# Interface edits in a minibinder against a bacterial SUI1 domain-containing protein

The target is a bacterial SUI1 domain-containing protein.

Target sequence: MSRLVYSTDIGRRCPTCGQASKECSCKNTQSTPSGDGVIRIRRETKGRKGKGVTIVNGLLLDAKELKVLGKELRQKLSTGGAIKDHELEFQGDHRQALKTLLETKGYSVKLSGG

Starting minibinder: SLFQKIFERIFERKLRKFKRLLKKLKKTGDLRIWRRVKRYYRILYYMSDYVDDPRLMREYFDASEELENYEDENGLPSNNQ

Modelled complex:
């Protein structure tokens, strides 16, 4: 099994919002998050001593599509969750399961190792 | 541990109240009950971080999805309004 935990190729720059440079006009793309098409999955436990949440970022979907996908994934994982700031949030640590599910759907997925 | 079991009993009691309110919401359509249901959901959401019992988590998930279905069917905001 290949062990590719994450890959951050920054050949271009501006994966989300114009970074260092002020020429980034990402404000024009606020209706749908822009990105390189790679889904990134991370876990967050800030302020929590419990299981935390798993965050899925980088989906190039509008709000309705994001809600539909999020509901499908929550049902498959039998877990709760939410949508915040165009990211899908899942209660508990579901990083590997979500990677598998999203890859089965044809997405390119990377785990963001802290 | 004993503290974990006590916590999960408290969670289970709140989950039962949430489910009773949700049934009442489905019967009445009362938006005041809906707001109360949402308050209980938020409490349960944060408590669920510390629940280990898989039976309780399945019940919590099922109840939360029932609420989302109701909200979708009735045009109410779900997921972090």
């Amino acid at each position: 099994m290949s062990r590719l935990v994450y890959s951050t190729d920054i050949g271009r720059r501006c994966p989300t919002c114009g970074q260092a440079s002020k020429e980034c006009s990402c404000k024009n793309t606020q209706s749908t998050p822009s990105g390189d098409g790679v889904i990134r999955i991370r876990r967050e436990t800030k302020g929590r001593k419990g299981k935390g949440v798993t965050i899925v970022n980088g989906l190039l979907l509008d709000a309705k599509e994001l809600k539909v996908l999020g509901k499908e994934l929550r049902q498959k994982l039998s877990t709760g969750g939410a949508i915040k700031d165009h990211e899908l949030e899942f209660q508990g640590d579901h990083r590997q399961a979500l990677k598998t599910l999203l890859e089965t759907k044809g997405y390119s997925v990377k785990l963001s190792g802290g | 541990s004993l503290f974990q079991k006590i916590f999960e009993r408290i969670f289970e009691r709140k989950l039962r109240k949430f489910k009773r309110l949700l049934k009442k919401l489905k019967k009445t359509g009362d938006l005041r009950i809906w707001r109360r249901v949402k308050r209980y959901y938020r409490i349960l959401y944060y408590m669920s971080d510390y629940v280990d019992d898989p039976r309780l988590m399945r019940e919590y998930f099922d109840a939360s999805e029932e609420l989302e279905n109701y909200e979708d069917e009735n045009g109410l905001p779900s997921n972090n309004q």

All structures and binding outcomes here are computed predictions, with no experimental support.

## 1. S48A

In silico, the S48A variant's affinity improves over the starting design. The start has no reliable bound arrangement, whereas the variant docks with Ala48, in the binder's second helix, making a backbone hydrogen bond to target Lys51. That bond needs no particular side chain, so alanine may help indirectly, by favoring a helix more than serine does. S48A is carried forward as the running best.

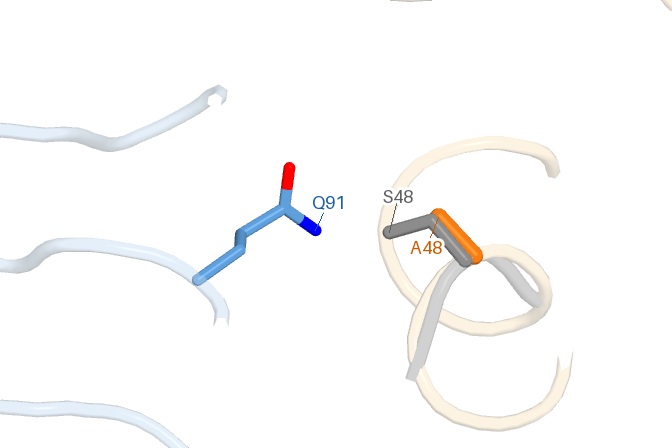
S48A near target Gln91, with the old side chain gray, the new one orange and the target blue. Only one of the repeated predictions is pictured each time, with dashes for its possible hydrogen bonds; only those that persist from model to model count as bonds in the text.

## 2. D72A and S78E

The D72A/S78E variant is predicted to bind far worse than the running best. Binder Asp72, in the third helix, forms salt bridges with target Lys67 and Lys71, while the binder's loop residue Ser78 only grazes that same Lys67. The variant has no dependable placement. Losing the salt bridges is a plausible cause, but the two edits cannot be separated.

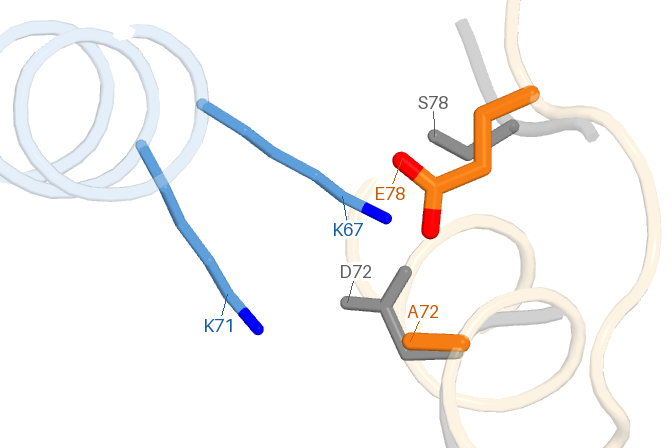
D72A and S78E overlaid on the earlier pose, with target Lys67 and Lys71.

## 3. D49A

Predicted binding with D49A worsens sharply. In the binder's second helix, Asp49 rests against target Gly50 and Lys51 and hydrogen bonds to the backbone of Lys51 and Gly52. With alanine, no convincing complex forms. A methyl group cannot accept hydrogen bonds, which suggests that the carboxylate anchors this glycine-rich target loop.

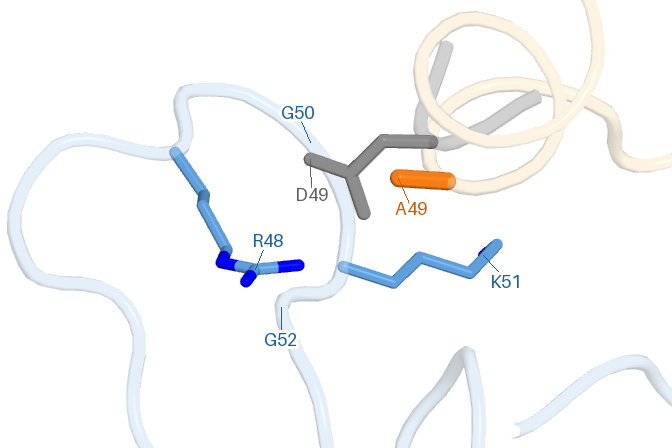
D49A beside target Arg48, Gly50, Lys51 and Gly52.

## 4. D49S and R58L

In silico, the D49S/R58L variant's affinity declines relative to the running best. Binder Ser49 only skims the target loop that aspartate grips. Binder Ala48 also loses its bond to target Lys51, and binder Tyr50 its contact with target Gly50. In the binder's third helix, Arg58 brushes target Ser78, while Leu58 makes no lasting contact. Short, neutral serine seems a poor substitute for aspartate, although R58L may contribute.

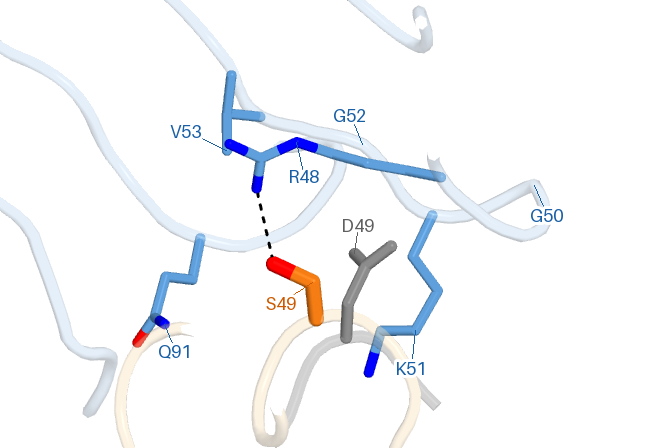
D49S with target Arg48, Gly50, Lys51, Gly52, Val53 and Gln91.

## 5. F61D and D72Q

The F61D/D72Q variant is expected to bind much worse. Phe61, in the binder's third helix, lies against target Arg74, Gln75, Ser78 and Thr79, and binder Asp72 pairs with target Lys67 and Lys71. One edit replaces an aromatic ring with a small acid, and the other neutralizes a salt-bridging charge. Either could explain why the variant no longer docks reliably.

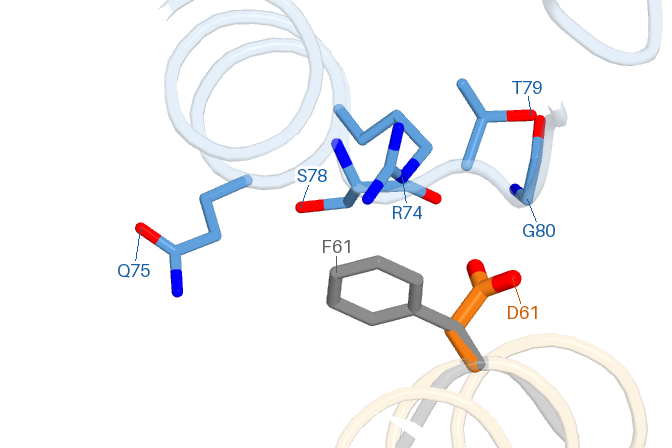
F61D overlaid on the earlier pose, with target Arg74, Gln75, Ser78, Thr79 and Gly80.

## 6. V51K

Modelled binding with V51K worsens greatly. Val51, in the loop after the binder's second helix, makes a backbone hydrogen bond to target Lys51, and the variant has no settled position. Lysine could make the same bond, so the contacts do not explain the loss. Added positive charge near a basic target loop is one possible cause.

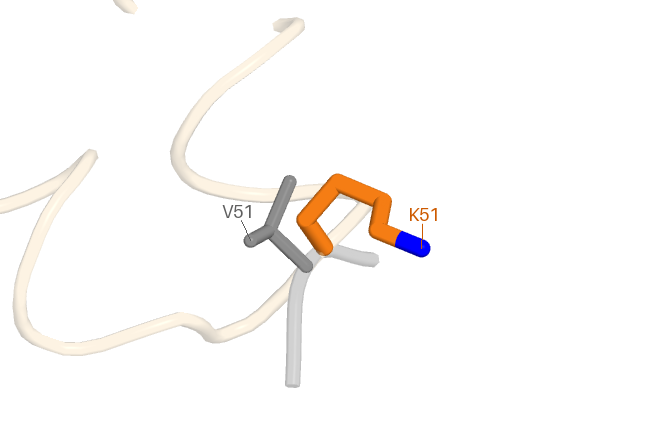
V51K, with no target residue close enough to be drawn.

## 7. N69L

The N69L variant's computed affinity falls below that of the running best. Asn69, in the binder's third helix, hydrogen bonds to target Lys71, whereas Leu69 keeps no consistent contact. Leucine is similar in size but nonpolar, so the amide's hydrogen bond is probably what matters.

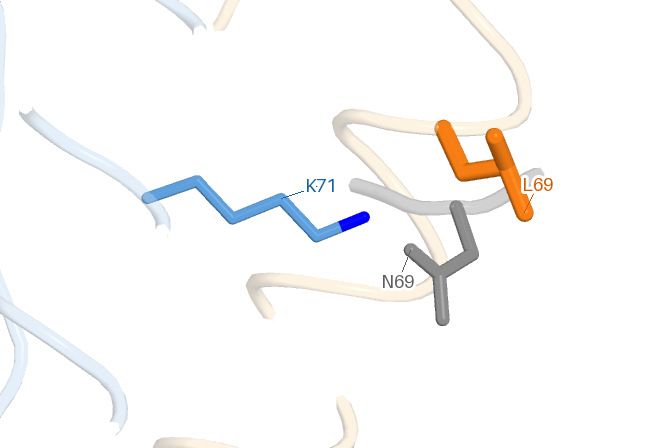
N69L beside target Lys71.

## 8. Y45K

The Y45K variant is predicted to bind far worse. Tyr45, in the binder's second helix, sits against the target's strands at Gly81 and Gln91, hydrogen bonds to Glu89 and makes a backbone hydrogen bond to Gln91. Lysine might in principle pair with target Glu89, yet no credible complex emerges. A flexible, charged chain apparently cannot replace the flat ring and its hydroxyl.

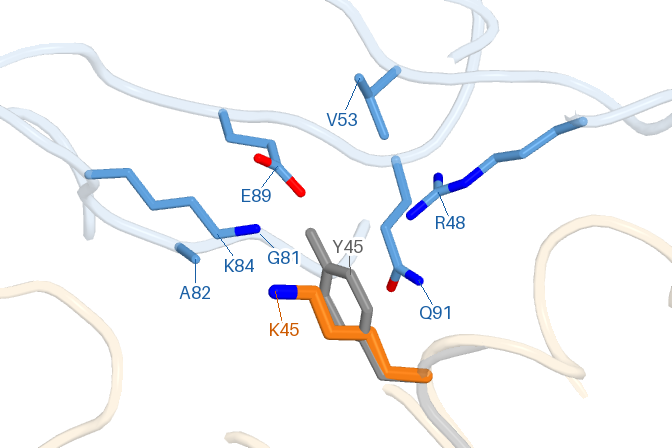
Y45K overlaid on the earlier pose, with target residues including Gly81, Glu89 and Gln91.

## 9. F61Q

Predicted binding with F61Q deteriorates severely. Binder Phe61 covers target Arg74, Gln75, Ser78 and Thr79, and with glutamine the docking becomes uncertain. Here binder Asp72 is intact and no charge is added, which points to the missing ring as a fault shared with F61D.

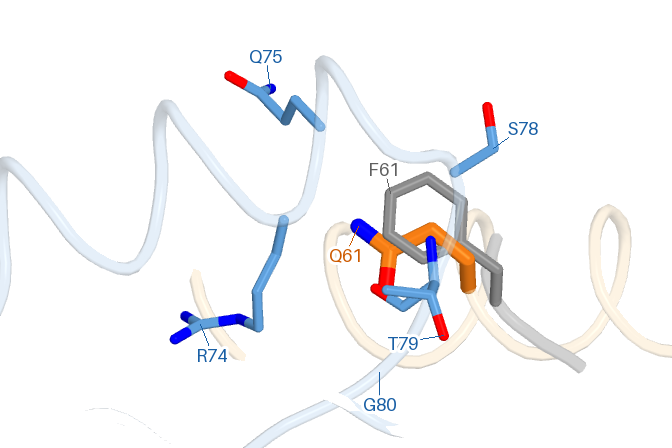
F61Q with target Arg74, Gln75, Ser78, Thr79 and Gly80.

## 10. Y50D

In silico, the Y50D variant's affinity declines. Tyr50, at the end of the binder's second helix, leans on target Lys49 and Gly50 and hydrogen bonds to the backbone of that lysine. Aspartate leaves the binder without a reliable placement. Although an acid might seem to suit this basic loop, tyrosine's reach and surface appear more useful.

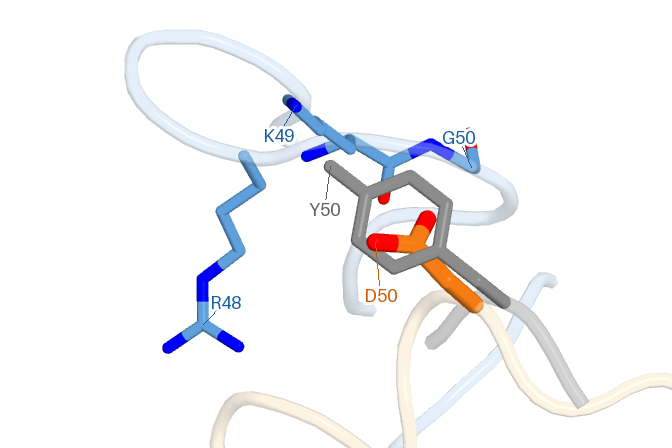
Y50D beside target Arg48, Lys49 and Gly50.

## 11. Y45T

The Y45T variant is expected to bind far worse. Binder Tyr45 engages target Gly81, Glu89 and Gln91, but threonine yields no well-defined complex. It keeps a hydroxyl, though on a short, branched side chain that suits helices poorly. Together with Y45K, this suggests that the position needs the ring's size and reach.

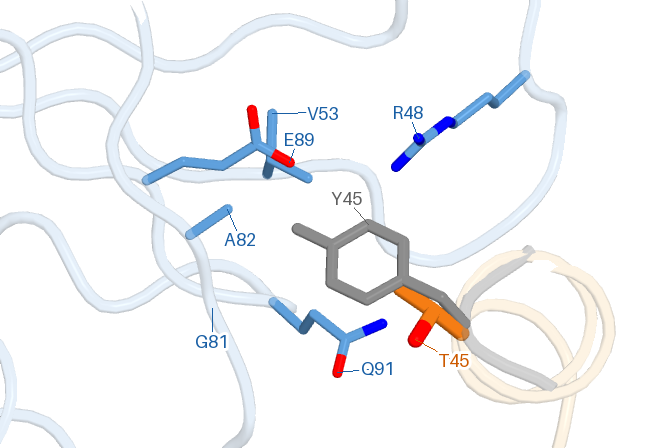
Y45T overlaid on the earlier pose, with target residues including Gly81, Glu89 and Gln91.

## 12. F61Y

Modelled binding with F61Y improves. Like phenylalanine, binder Tyr61 lies against target Ser78 and Thr79, but it exchanges contact with Arg74 and Gln75 for Gly80 and Gln91 and adds a hydrogen bond to Thr79. The gain plausibly comes from keeping the ring, which aspartate and glutamine lack, while offering a hydroxyl to a polar surface. F61Y joins S48A in the running best.

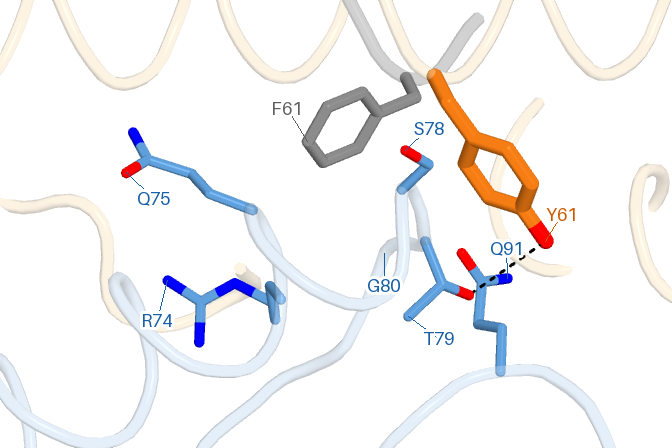
F61Y with target Arg74, Gln75, Ser78, Thr79, Gly80 and Gln91.

## 13. E68Q

The E68Q variant's computed affinity drops far below that of the running best. Glu68, in the binder's third helix, rests against target Lys71 and forms a salt bridge with target Arg74. With glutamine, no trustworthy docking remains. Because the edit nearly preserves shape, the negative charge is the likely requirement.

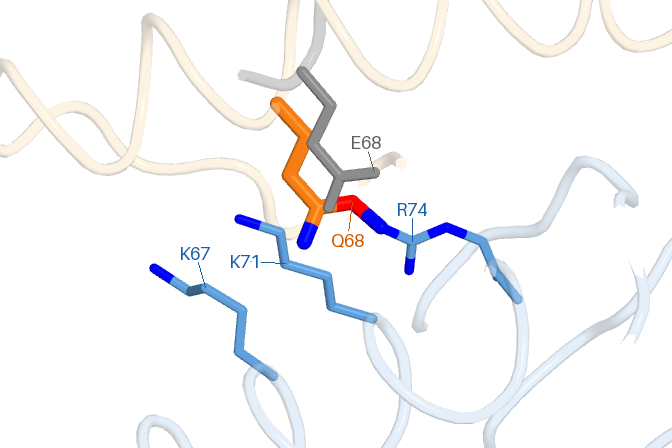
E68Q with target Lys67, Lys71 and Arg74.

## 14. S64Q

The S64Q variant is predicted to bind the target less well. Ser64, in the binder's third helix, has no persistent target contact, while Gln64 gains a hydrogen bond to target Gln91. The contacts therefore do not explain the decline, though the longer side chain may disturb the fit nearby.

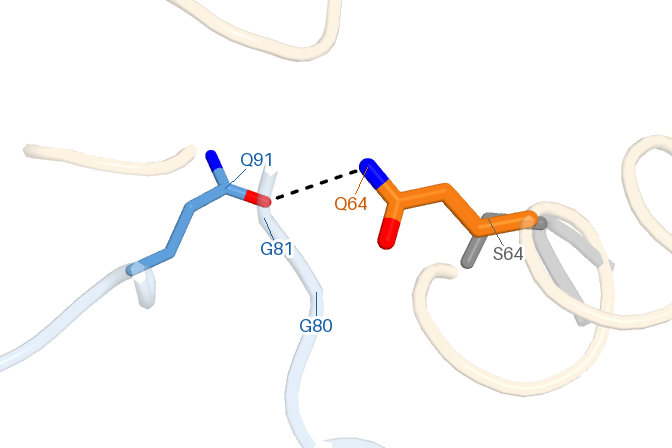
S64Q near target Gly80, Gly81 and Gln91.

## 15. S64Q and S78P

Predicted binding with S64Q and S78P worsens greatly. Unlike the serine it replaces, binder Gln64 presses against target Gly80 and hydrogen bonds to the backbone of target Gly81. Binder Pro78, like Ser78 before it, only grazes target Lys67. The loss exceeds that of S64Q alone, suggesting that proline adds a cost, perhaps by restricting the binder's terminal loop.

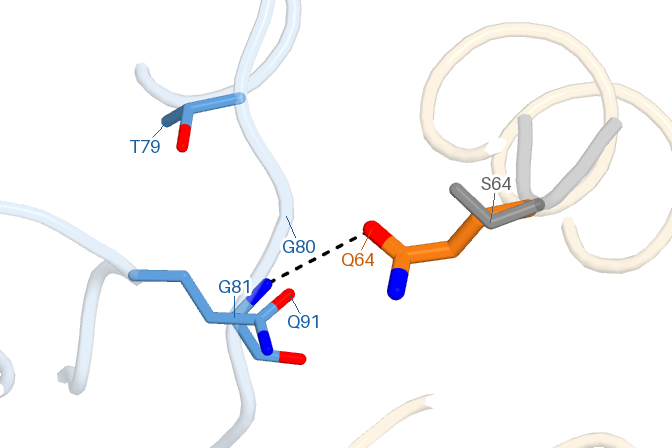
S64Q near target Thr79, Gly80, Gly81 and Gln91.

## 16. E65F and N79S

In silico, the E65F/N79S variant's affinity improves over the running best. In the binder's third helix, Glu65 contacts and hydrogen bonds to target Gln75. Phe65 gives up that bond but lies against both Arg74 and Gln75, the target residues that binder position 61 leaves after F61Y.

In the terminal loop, binder Asn79 brushes target Ala82 and Ile83, whereas Ser79 has no stable contact. Binder Asn80 now settles against target Ala82, and binder Gln81 against target Ile83. The new ring, the adjusted tail or both could be responsible, and both edits are carried forward.

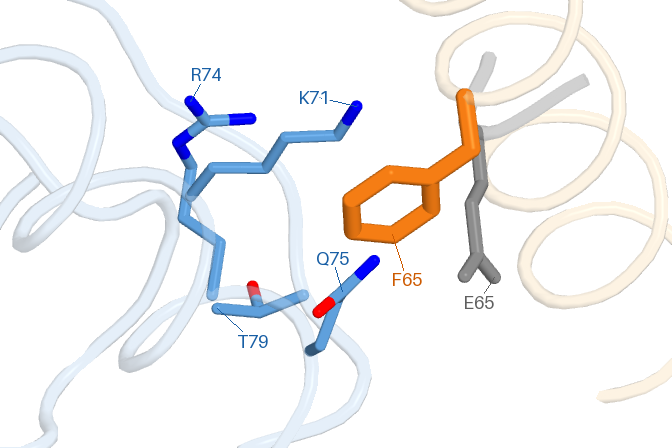
E65F with target Lys71, Arg74, Gln75 and Thr79.

## The final design and what the target favors

The best design combines S48A, F61Y, E65F and N79S. Its interface is modelled with confidence, and its predicted binding is far better than that of the start.

Final sequence: SLFQKIFERIFERKLRKFKRLLKKLKKTGDLRIWRRVKRYYRILYYMADYVDDPRLMREYYDASFELENYEDENGLPSSNQ

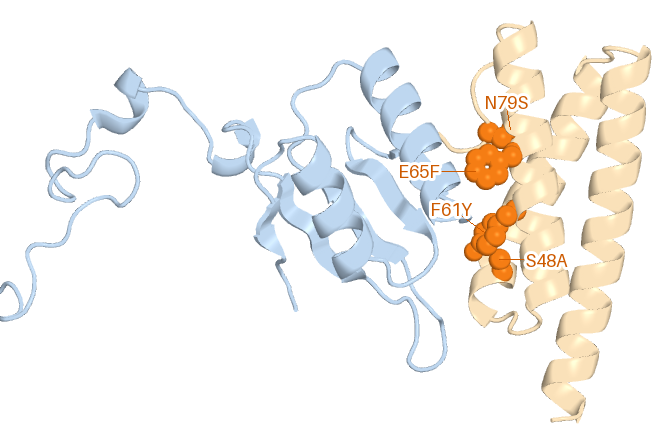
The final complex, with the target pale blue, the binder pale orange and side chains that differ from the start as orange spheres.

Along the target's basic helix, the predictions favor acidic and polar binder residues. Glu68 pairs with target Arg74, and Asn69 bonds to target Lys71. Asp72 bridges to target Lys67 and Lys71, although it is never edited alone. Aromatic side chains are favored nearby: tyrosine at binder position 61, against target Ser78 to Gly80, and possibly phenylalanine at 65, over target Arg74 and Gln75.

At the target loop from Lys49 to Gly52, the predictions favor binder Ala48, Asp49, Tyr50 and Val51, which combine backbone hydrogen bonds with close packing. On the target's strands they favor binder Tyr45, which reaches Gly81, Glu89 and Gln91. Binder Tyr60 adds a hydrogen bond to target Gln91, and binder Asn80 pairs backbones with target Ile83, though neither is tested by an edit.

The predictions disfavor removing the binder's rings at 45, 50 or 61, neutralizing its acids at 49 or 68, and introducing lysine at 51, leucine at 69 or, probably, proline at 78. They also favor small serine over glutamine at 64, even though glutamine makes a new hydrogen bond to the target.